The target was FliW, a bacterial flagellar assembly factor. Its binding site combined a largely hydrophobic patch of strand residues with the surrounding loops and the segment near the C-terminus. The binder was a helical miniprotein of 63 residues. All structures and binding effects described here were computed, and none was measured.

Target sequence: MKIPTRRFGTIEIAEDQVVYIPAGLIGFPDQKRYVLLEHKKGSPFVWFQAVDDEDLAFLLIDPLLCKPDYELLISPEDRKALELPDSCEGVQTLVIVNVTSAGPLEITANLLGPVVMNVKKRLAKQIVLYQSPYSTRFPIPVVKK

Starting binder sequence: MSFFEEFLEYFERVLRRFKEAGATREEYKEAFLFFVDLFRVIDEKADSRDFQRFLDAYERFIQ

A model of the two together, with the target as the first chain:
Amino acid sequence: MKIPTRRFGTIEIAEDQVVYIPAGLIGFPDQKRYVLLEHKKGSPFVWFQAVDDEDLAFLLIDPLLCKPDYELLISPEDRKALELPDSCEGVQTLVIVNVTSAGPLEITANLLGPVVMNVKKRLAKQIVLYQSPYSTRFPIPVVKK
Amino acid sequence: MSFFEEFLEYFERVLRRFKEAGATREEYKEAFLFFVDLFRVIDEKADSRDFQRFLDAYERFIQ
Repeated sequence: MKIPTRRFGTIEIAEDQVVYIPAGLIGFPDQKRYVLLEHKKGSPFVWFQAVDDEDLAFLLIDPLLCKPDYELLISPEDRKALELPDSCEGVQTLVIVNVTSAGPLEITANLLGPVVMNVKKRLAKQIVLYQSPYSTRFPIPVVKK
Repeated sequence: MSFFEEFLEYFERVLRRFKEAGATREEYKEAFLFFVDLFRVIDEKADSRDFQRFLDAYERFIQ
């Protein structure tokens, strides 16, 4: 299928690359179809491009690259929503990178609200880790020690 | 001020935090590569002059 994008022009994607997010992302409940676009092999960054909105994309990073001790416990309700079996691996976790310029420029990762994906089902959900100490605005990069 | 100049100022703030934390030379290199890659991902129009300015800032800081 061919989709228009502001950053990449018209791209061709396979239907099995489409990630479905039934509830959408926070602030974007009506955008439910996304594709992960790797710009360059080996880059820690991936784009999460909305299939139905050429101007909407989110920059994602593996949270372990920001915070090596990052831990995610998926609730039974979220496991059910993601159609995850009890013992199945095949979960991918990415976090949104924010670039804000209200005041001094800050580059942060939202470690509180990871995007969690069932890789085989191509289902995703943004999960809010209400009980965790994680920040929505974790500064990056940091010293890994 | 331009976005690139703000981005450079953020990069320099990060390098100061790395120095205060006792970062190794490898950790400085990783931070530099992280910022080069991030800037290229965010700014679709970045060119070799922007890369040279990152390199110049990095080299001044690791002296």

In the starting model, binder helix 1 ran along FliW L105 to I107 and P141 to V143, while helix 2 covered FliW F45, W47, L59 and I61. Each variant was made from the best design so far, the incumbent. Below, target residues are marked as FliW's, and all others belong to the binder.

## Variant 1: F35I

F35, in helix 2, rested against FliW P141 and was changed to isoleucine. Computed binding went up, and the variant became the incumbent. I35 kept the proline contact, while Y10 lost its contact with FliW E106 and its hydrogen bond to FliW I107, and E44 lost its salt bridge to FliW R7. An aliphatic side chain may fit better here, but the contacts did not explain the gain.

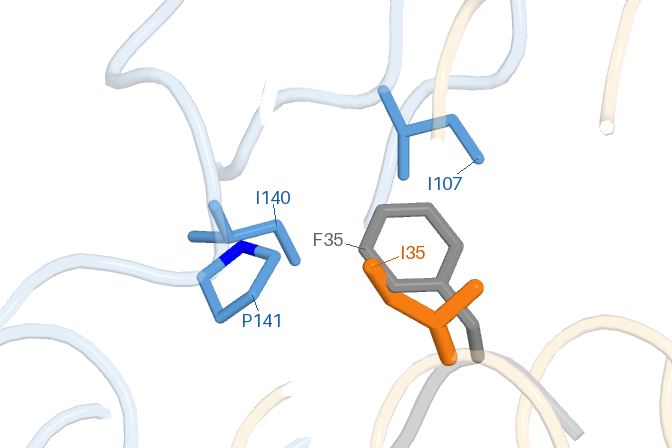
F35I is shown with the old side chain in gray, the new one in orange, and FliW I107, I140 and P141 in blue. Only one of the repeated predictions is pictured each time, with dashes for its possible hydrogen bonds; a bond that most other predictions lack is treated as absent in the text.

## Variant 2: R13Q

Glutamine replaced R13, a helix 1 residue hydrogen-bonded to the backbone of FliW L105. Computed binding went down, so arginine was retained. Q13 made no lasting target contact, probably because it was too short to reach that backbone. The return of the salt bridge between E44 and FliW R7 did not compensate.

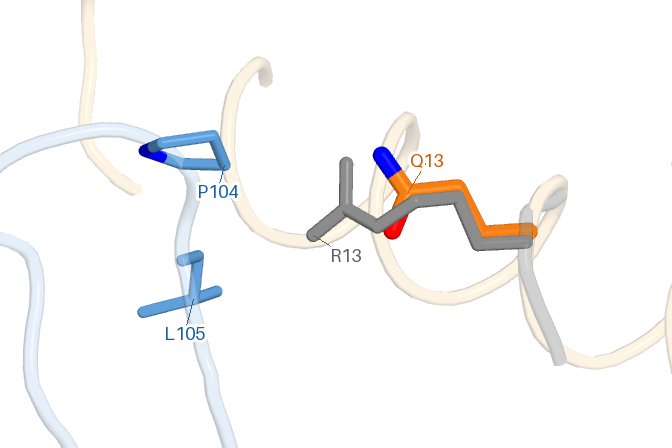
R13Q is shown beside FliW P104 and L105.

## Variant 3: L38P

L38, which lay against FliW F45 and I107 from within helix 2, was mutated to proline. Computed binding went down sharply, and the mutation was discarded. The binder could no longer be placed reliably. Proline lacks the amide hydrogen that a helix needs, so it probably distorted helix 2 as well as removing a central hydrophobic contact.

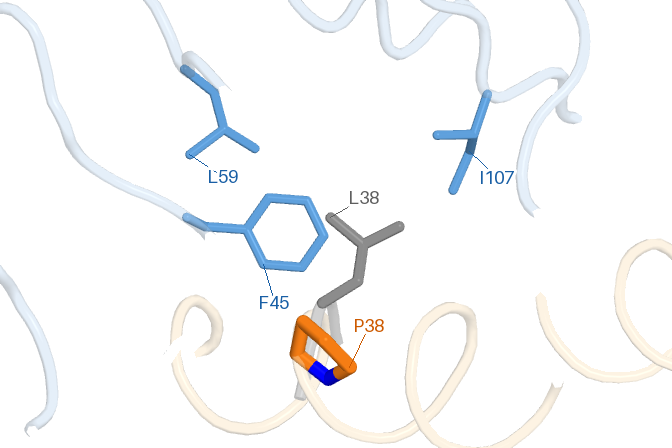
L38P is superimposed on the earlier design's pose, with FliW F45, L59 and I107.

## Variant 4: Y10D and R13K

Both mutations fell in helix 1. Y10 had touched FliW L105 and I107 and hydrogen-bonded to the backbone of FliW I140, while R13 had bonded to that of FliW L105. Computed binding went far down, leaving the incumbent in place. No dependable bound structure emerged. A short, charged aspartate would be poorly suited to this nonpolar surface, although its effect was not separated from the lysine's.

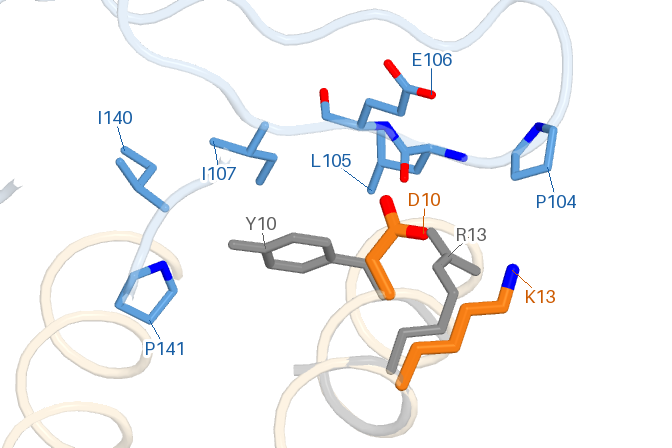
Y10D and R13K are overlaid on the earlier design's pose, with FliW P104 to I107, I140 and P141.

## Variant 5: F7L, R17K, E27D and V41F

In helix 1, F7 had contacted FliW L105 and I107, and R17 had hydrogen-bonded to the backbone of FliW P141. In helix 2, E27 had touched FliW K145, and V41 had nestled among FliW F45, W47 and L59. With all four replaced, computed binding went down, and none was kept. The bound arrangement was uncertain. Phenylalanine may have crowded the valine's site, but the three shortened side chains could also have contributed.

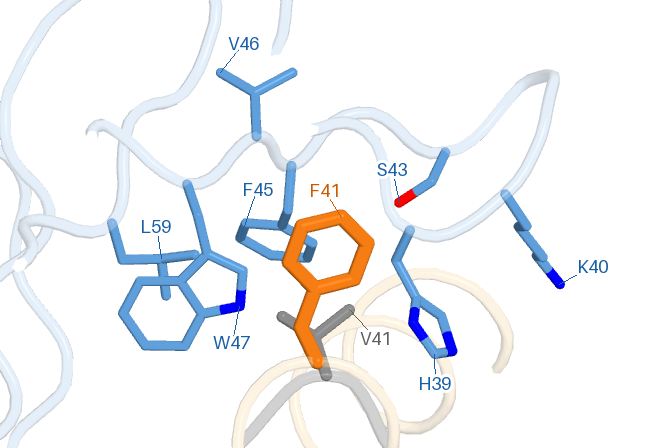
V41F is shown among FliW residues including H39, F45, W47 and L59.

## Variant 6: F7Q and Y10Q

Glutamines replaced two helix 1 aromatics that covered FliW L105 and I107, with Y10 also bonding to the backbone of FliW I140. Computed binding went down steeply, and the incumbent stood. The variant had no reliable placement on the target. Glutamine can form hydrogen bonds, but it presumably could not replace the broad nonpolar surface of the rings.

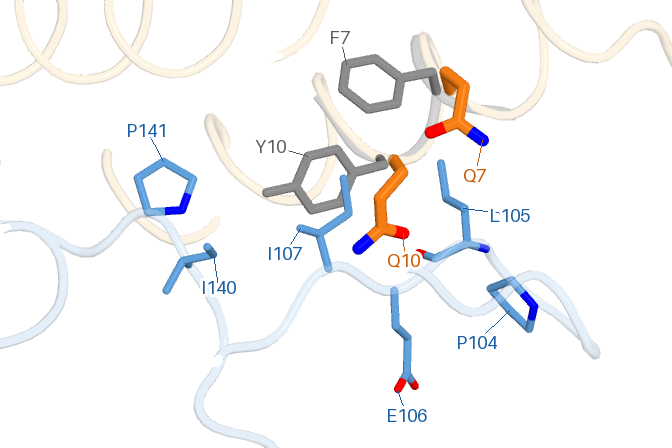
F7Q and Y10Q are superimposed on the earlier design's pose, with FliW P104 to I107, I140 and P141.

## Variant 7: F18N and I35M

F18 in helix 1 had spanned FliW P141, V142 and V143, and I35 had touched FliW P141. The pair of mutations sent computed binding up, and both were carried forward. N18 reached only FliW V143, while M35 stayed on the proline. Y10 regained its contact with FliW E106 and its bond to FliW I107, A23 met FliW K144, and A21 left FliW V143. Flexible methionine may have let the helices settle better, though this variant alone could not assign the credit.

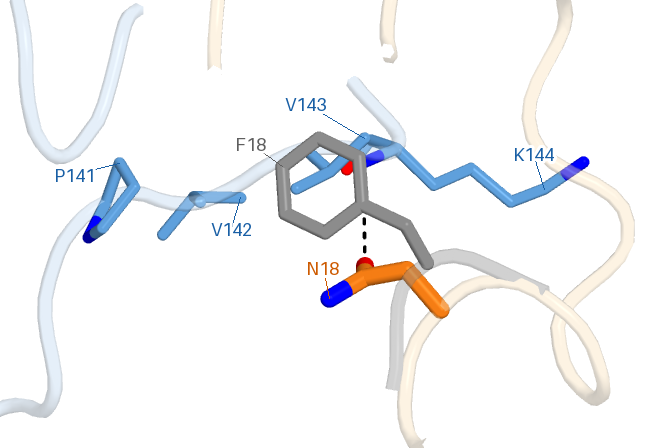
F18N is shown beside FliW P141 to K144.

## Variant 8: F3Y and E27Q

F3, early in helix 1, had leaned on FliW L105. E27 had contacted FliW V143 and K144 and hydrogen-bonded to the backbone of FliW K145. Computed binding went down, and the pair was dropped. Y3 only grazed FliW V99 and L105, and Q27 kept its packing but lost the hydrogen bond. E44 also lost its salt bridge to FliW R7. Either a hydroxyl at a nonpolar patch or the loss of a negative charge near target lysines could account for the decline.

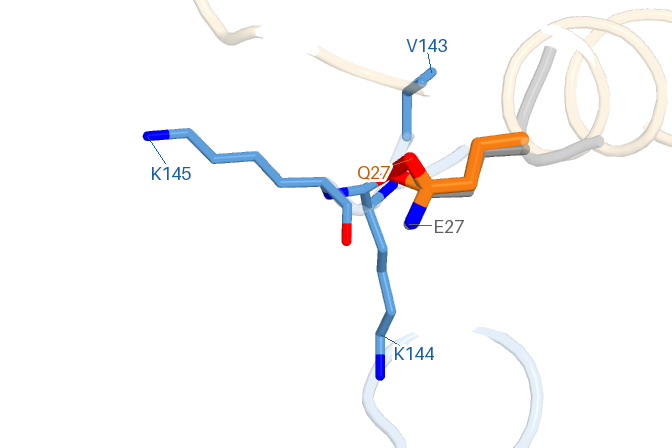
E27Q is shown with FliW V143, K144 and K145.

## Variant 9: N18F

N18, which touched only FliW V143, was returned to phenylalanine. Computed binding was essentially unchanged, and the incumbent kept N18. F18 again spanned FliW P141 to V143, and R17 and A21 gained contacts along that segment while A23 and E27 lost some. These shifts may have offset one another. Because the reversal cost nothing evident, I35M was the likely source of the gain in variant 7.

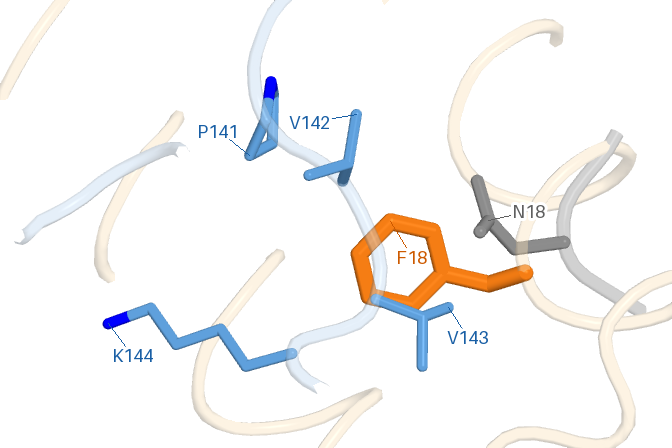
N18F is shown alongside FliW P141 to K144.

## Variant 10: Y28S and F34K

Two helix 2 aromatics were replaced: Y28, which touched FliW V143, and F34, which sat among FliW F45, I140 and P141. Computed binding went down by a wide margin, and neither mutation was retained. The complex could not be modelled with confidence. Burying a lysine charge in the hydrophobic site of F34 was a plausible cause, although Y28S was not tested alone.

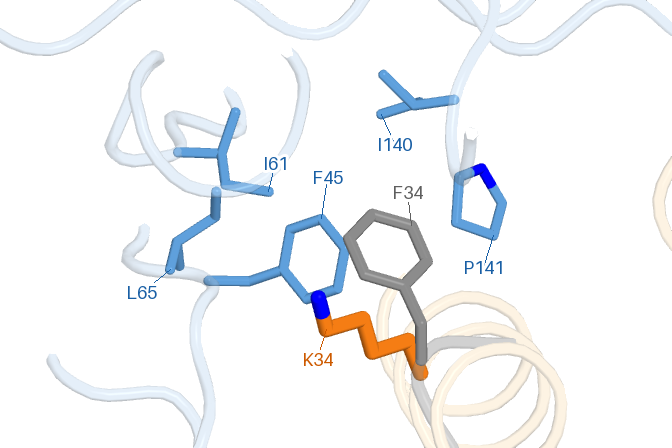
F34K is shown among FliW F45, I61, L65, I140 and P141.

## Variant 11: E44P and Q52E

E44, in the loop after helix 2, had formed a salt bridge with FliW R7, whereas Q52 in helix 3 had no persistent target contact. Computed binding held about level, and the incumbent remained. P44 merely brushed FliW R7, and I42 gained a contact with FliW V99. The salt bridge thus appeared dispensable, as ion pairs at an interface edge often are.

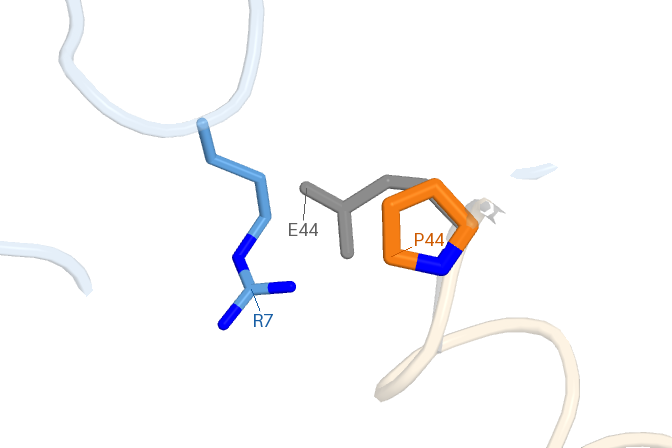
E44P is shown next to FliW R7.

## Variant 12: A23Q and D37N

A23, in the loop after helix 1, had touched FliW K144. D37 in helix 2 had lain against FliW F45 and formed a salt bridge with FliW K40. Computed binding went down markedly, and the variant was set aside. No trustworthy pose was obtained. Neutral asparagine would forfeit the ion pair, and glutamine might crowd the loop, but the two effects could not be distinguished.

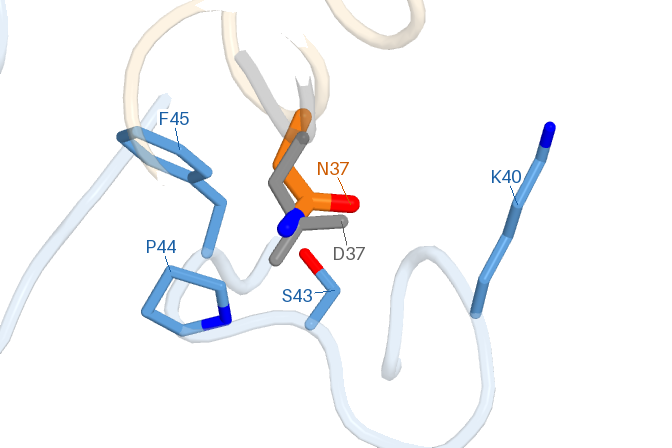
D37N is shown with FliW K40, S43, P44 and F45.

## Variant 13: A21I and E30L

A21 in helix 1 had contacted FliW K144, and E30 in helix 2 had formed a salt bridge with FliW K145. With larger hydrophobic residues at both positions, computed binding went far down, and the incumbent was kept. I21 still touched FliW K144 and added a backbone hydrogen bond to it, but L30 only skimmed FliW V143. Along with the salt bridge, the contact of A23 with FliW K144 and the bond from E27 to FliW K145 disappeared. The terminal lysines may prefer acidic partners, or isoleucine may have displaced them.

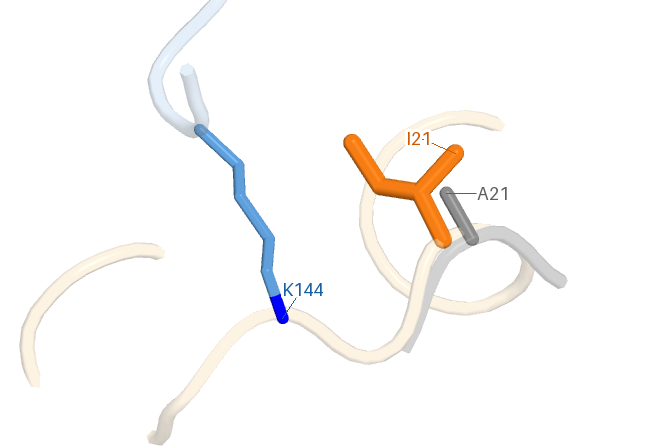
A21I is shown beside FliW K144.

## Variant 14: E6Q, N18F, Y28L and E44P

E6 in helix 1 had touched FliW L105, N18 and Y28 had both touched FliW V143, and E44 had paired with FliW R7. Computed binding went up, and all four mutations entered the incumbent. Q6 stayed on FliW L105, F18 covered FliW P141 to V143, L28 had no stable target contact, and P44 scarcely reached FliW R7. F3 gained FliW V99, while A23 and E27 lost contacts near the target's C-terminus. N18F and E44P had appeared in neutral variants, suggesting that E6Q, Y28L or the combination was responsible. The contacts offered no clear mechanism.

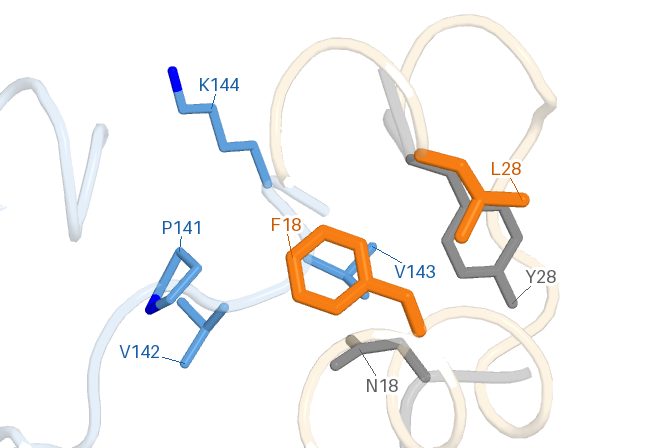
N18F and Y28L are shown with FliW P141 to K144.

## Variant 15: A21S and V41A

A21 had made only glancing contact with FliW V143, whereas V41 had been seated among FliW H39, F45, W47 and L59. The mutations brought computed binding down and were not kept. A41 retained FliW H39 and F45 but no longer packed against FliW W47 or L59, and R13 lost a salt bridge to FliW E106. New backbone hydrogen bonds, from S21 to FliW K145 and from A41 to FliW W47, did not compensate. Alanine probably underfilled the valine's site, though A21S may have shared the cost.

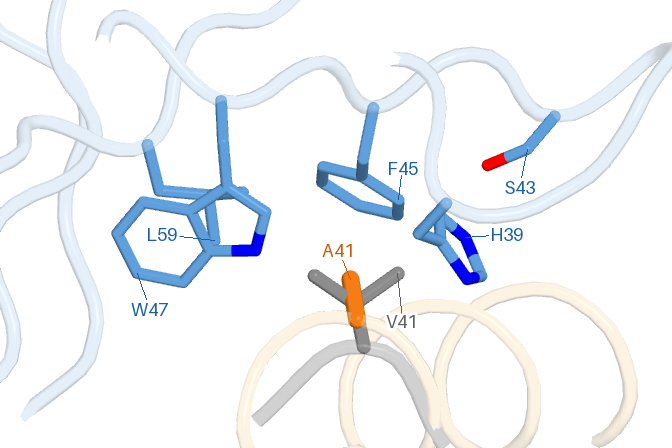
V41A is shown among FliW H39, S43, F45, W47 and L59.

## Variant 16: F32Y and R40S

In helix 2, F32 had no sustained target contact, while R40 touched FliW H39 and lay close to the similarly charged FliW K40. Computed binding went up, making this variant the incumbent. S40 hydrogen-bonded to FliW H39, D37 gained a contact with FliW S43, and Y32 stayed off the target. Relief of charge repulsion was the simplest interpretation, although an indirect effect of F32Y was not excluded.

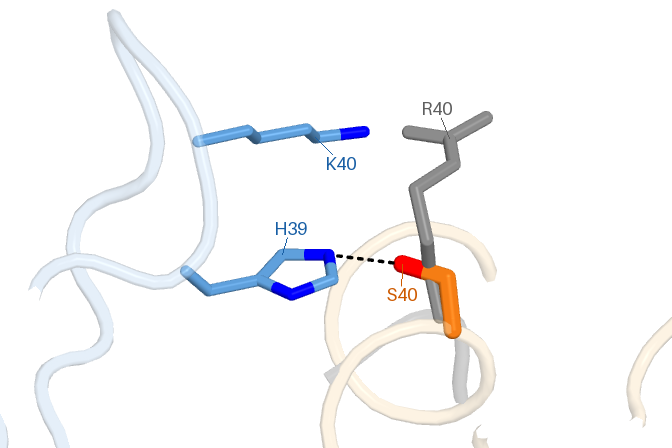
R40S is shown with FliW H39 and K40.

## Variant 17: V36A and I42L

Also in helix 2, V36 had no regular partner on the target, and I42 made a backbone hydrogen bond to FliW R7. Computed binding stayed about the same, so neither mutation was adopted. A36 remained out of contact, L42 touched FliW V99 in place of that bond, and D37 lost its packing against FliW S43. These small exchanges may have cancelled out.

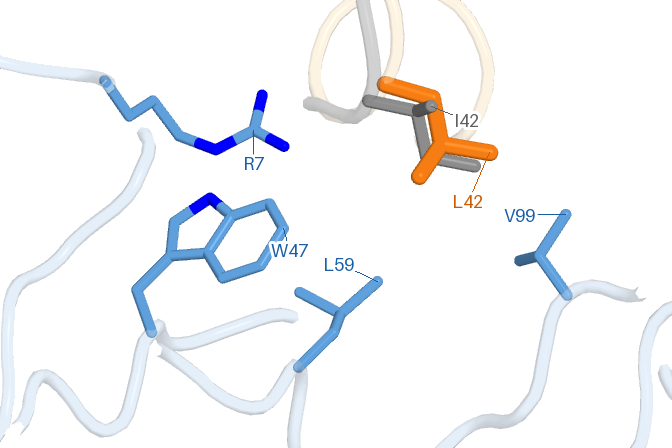
I42L is shown with FliW R7, W47, L59 and V99.

## Final design

Variant 16 was the best design overall, with computed binding far above that of the start. It carried E6Q, Y28L, F32Y, F35M, R40S and E44P, and its interface was predicted with confidence.

Final binder sequence: MSFFEQFLEYFERVLRRFKEAGATREELKEAYLFMVDLFSVIDPKADSRDFQRFLDAYERFIQ

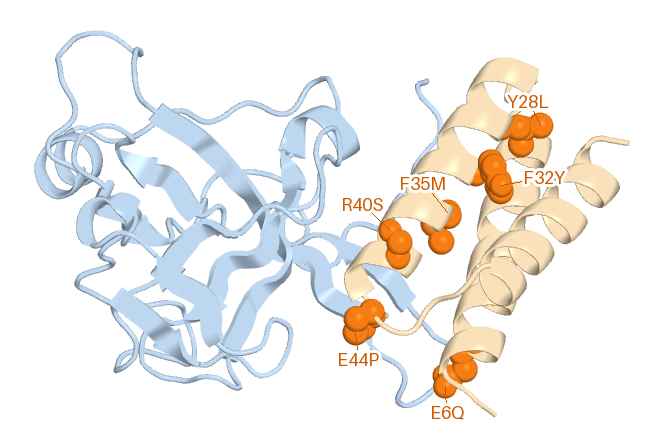
The final complex is shown with FliW in pale blue, the binder in pale orange, and side chains that differ from the start as orange spheres.

## What the predictions favored

The predictions favored a continuous hydrophobic face across two intact helices. On helix 1, aromatic F3, F7 and Y10 covered the patch of FliW V99, L105 and I107, with Y10 and the long R13 also hydrogen-bonding to the target backbone. On helix 2, F34, L38 and a medium-sized V41 surrounded FliW F45. Against FliW P141, position 35 did better with isoleucine than phenylalanine, and apparently better still with methionine. At the rim, the favored arrangement was an acidic D37 and a small, neutral S40 near FliW H39 and K40, with E27 and E30 kept acidic near the target's terminal lysines. Positions 18, 36, 42, 44 and 52 tolerated the substitutions tried.

Single mutations argued against proline at position 38 and glutamine at position 13. Less directly, combined mutations argued against polar or charged replacements for the central aromatics, a much larger or smaller residue at position 41, loss of the acids facing target lysines, and a positive charge beside FliW K40.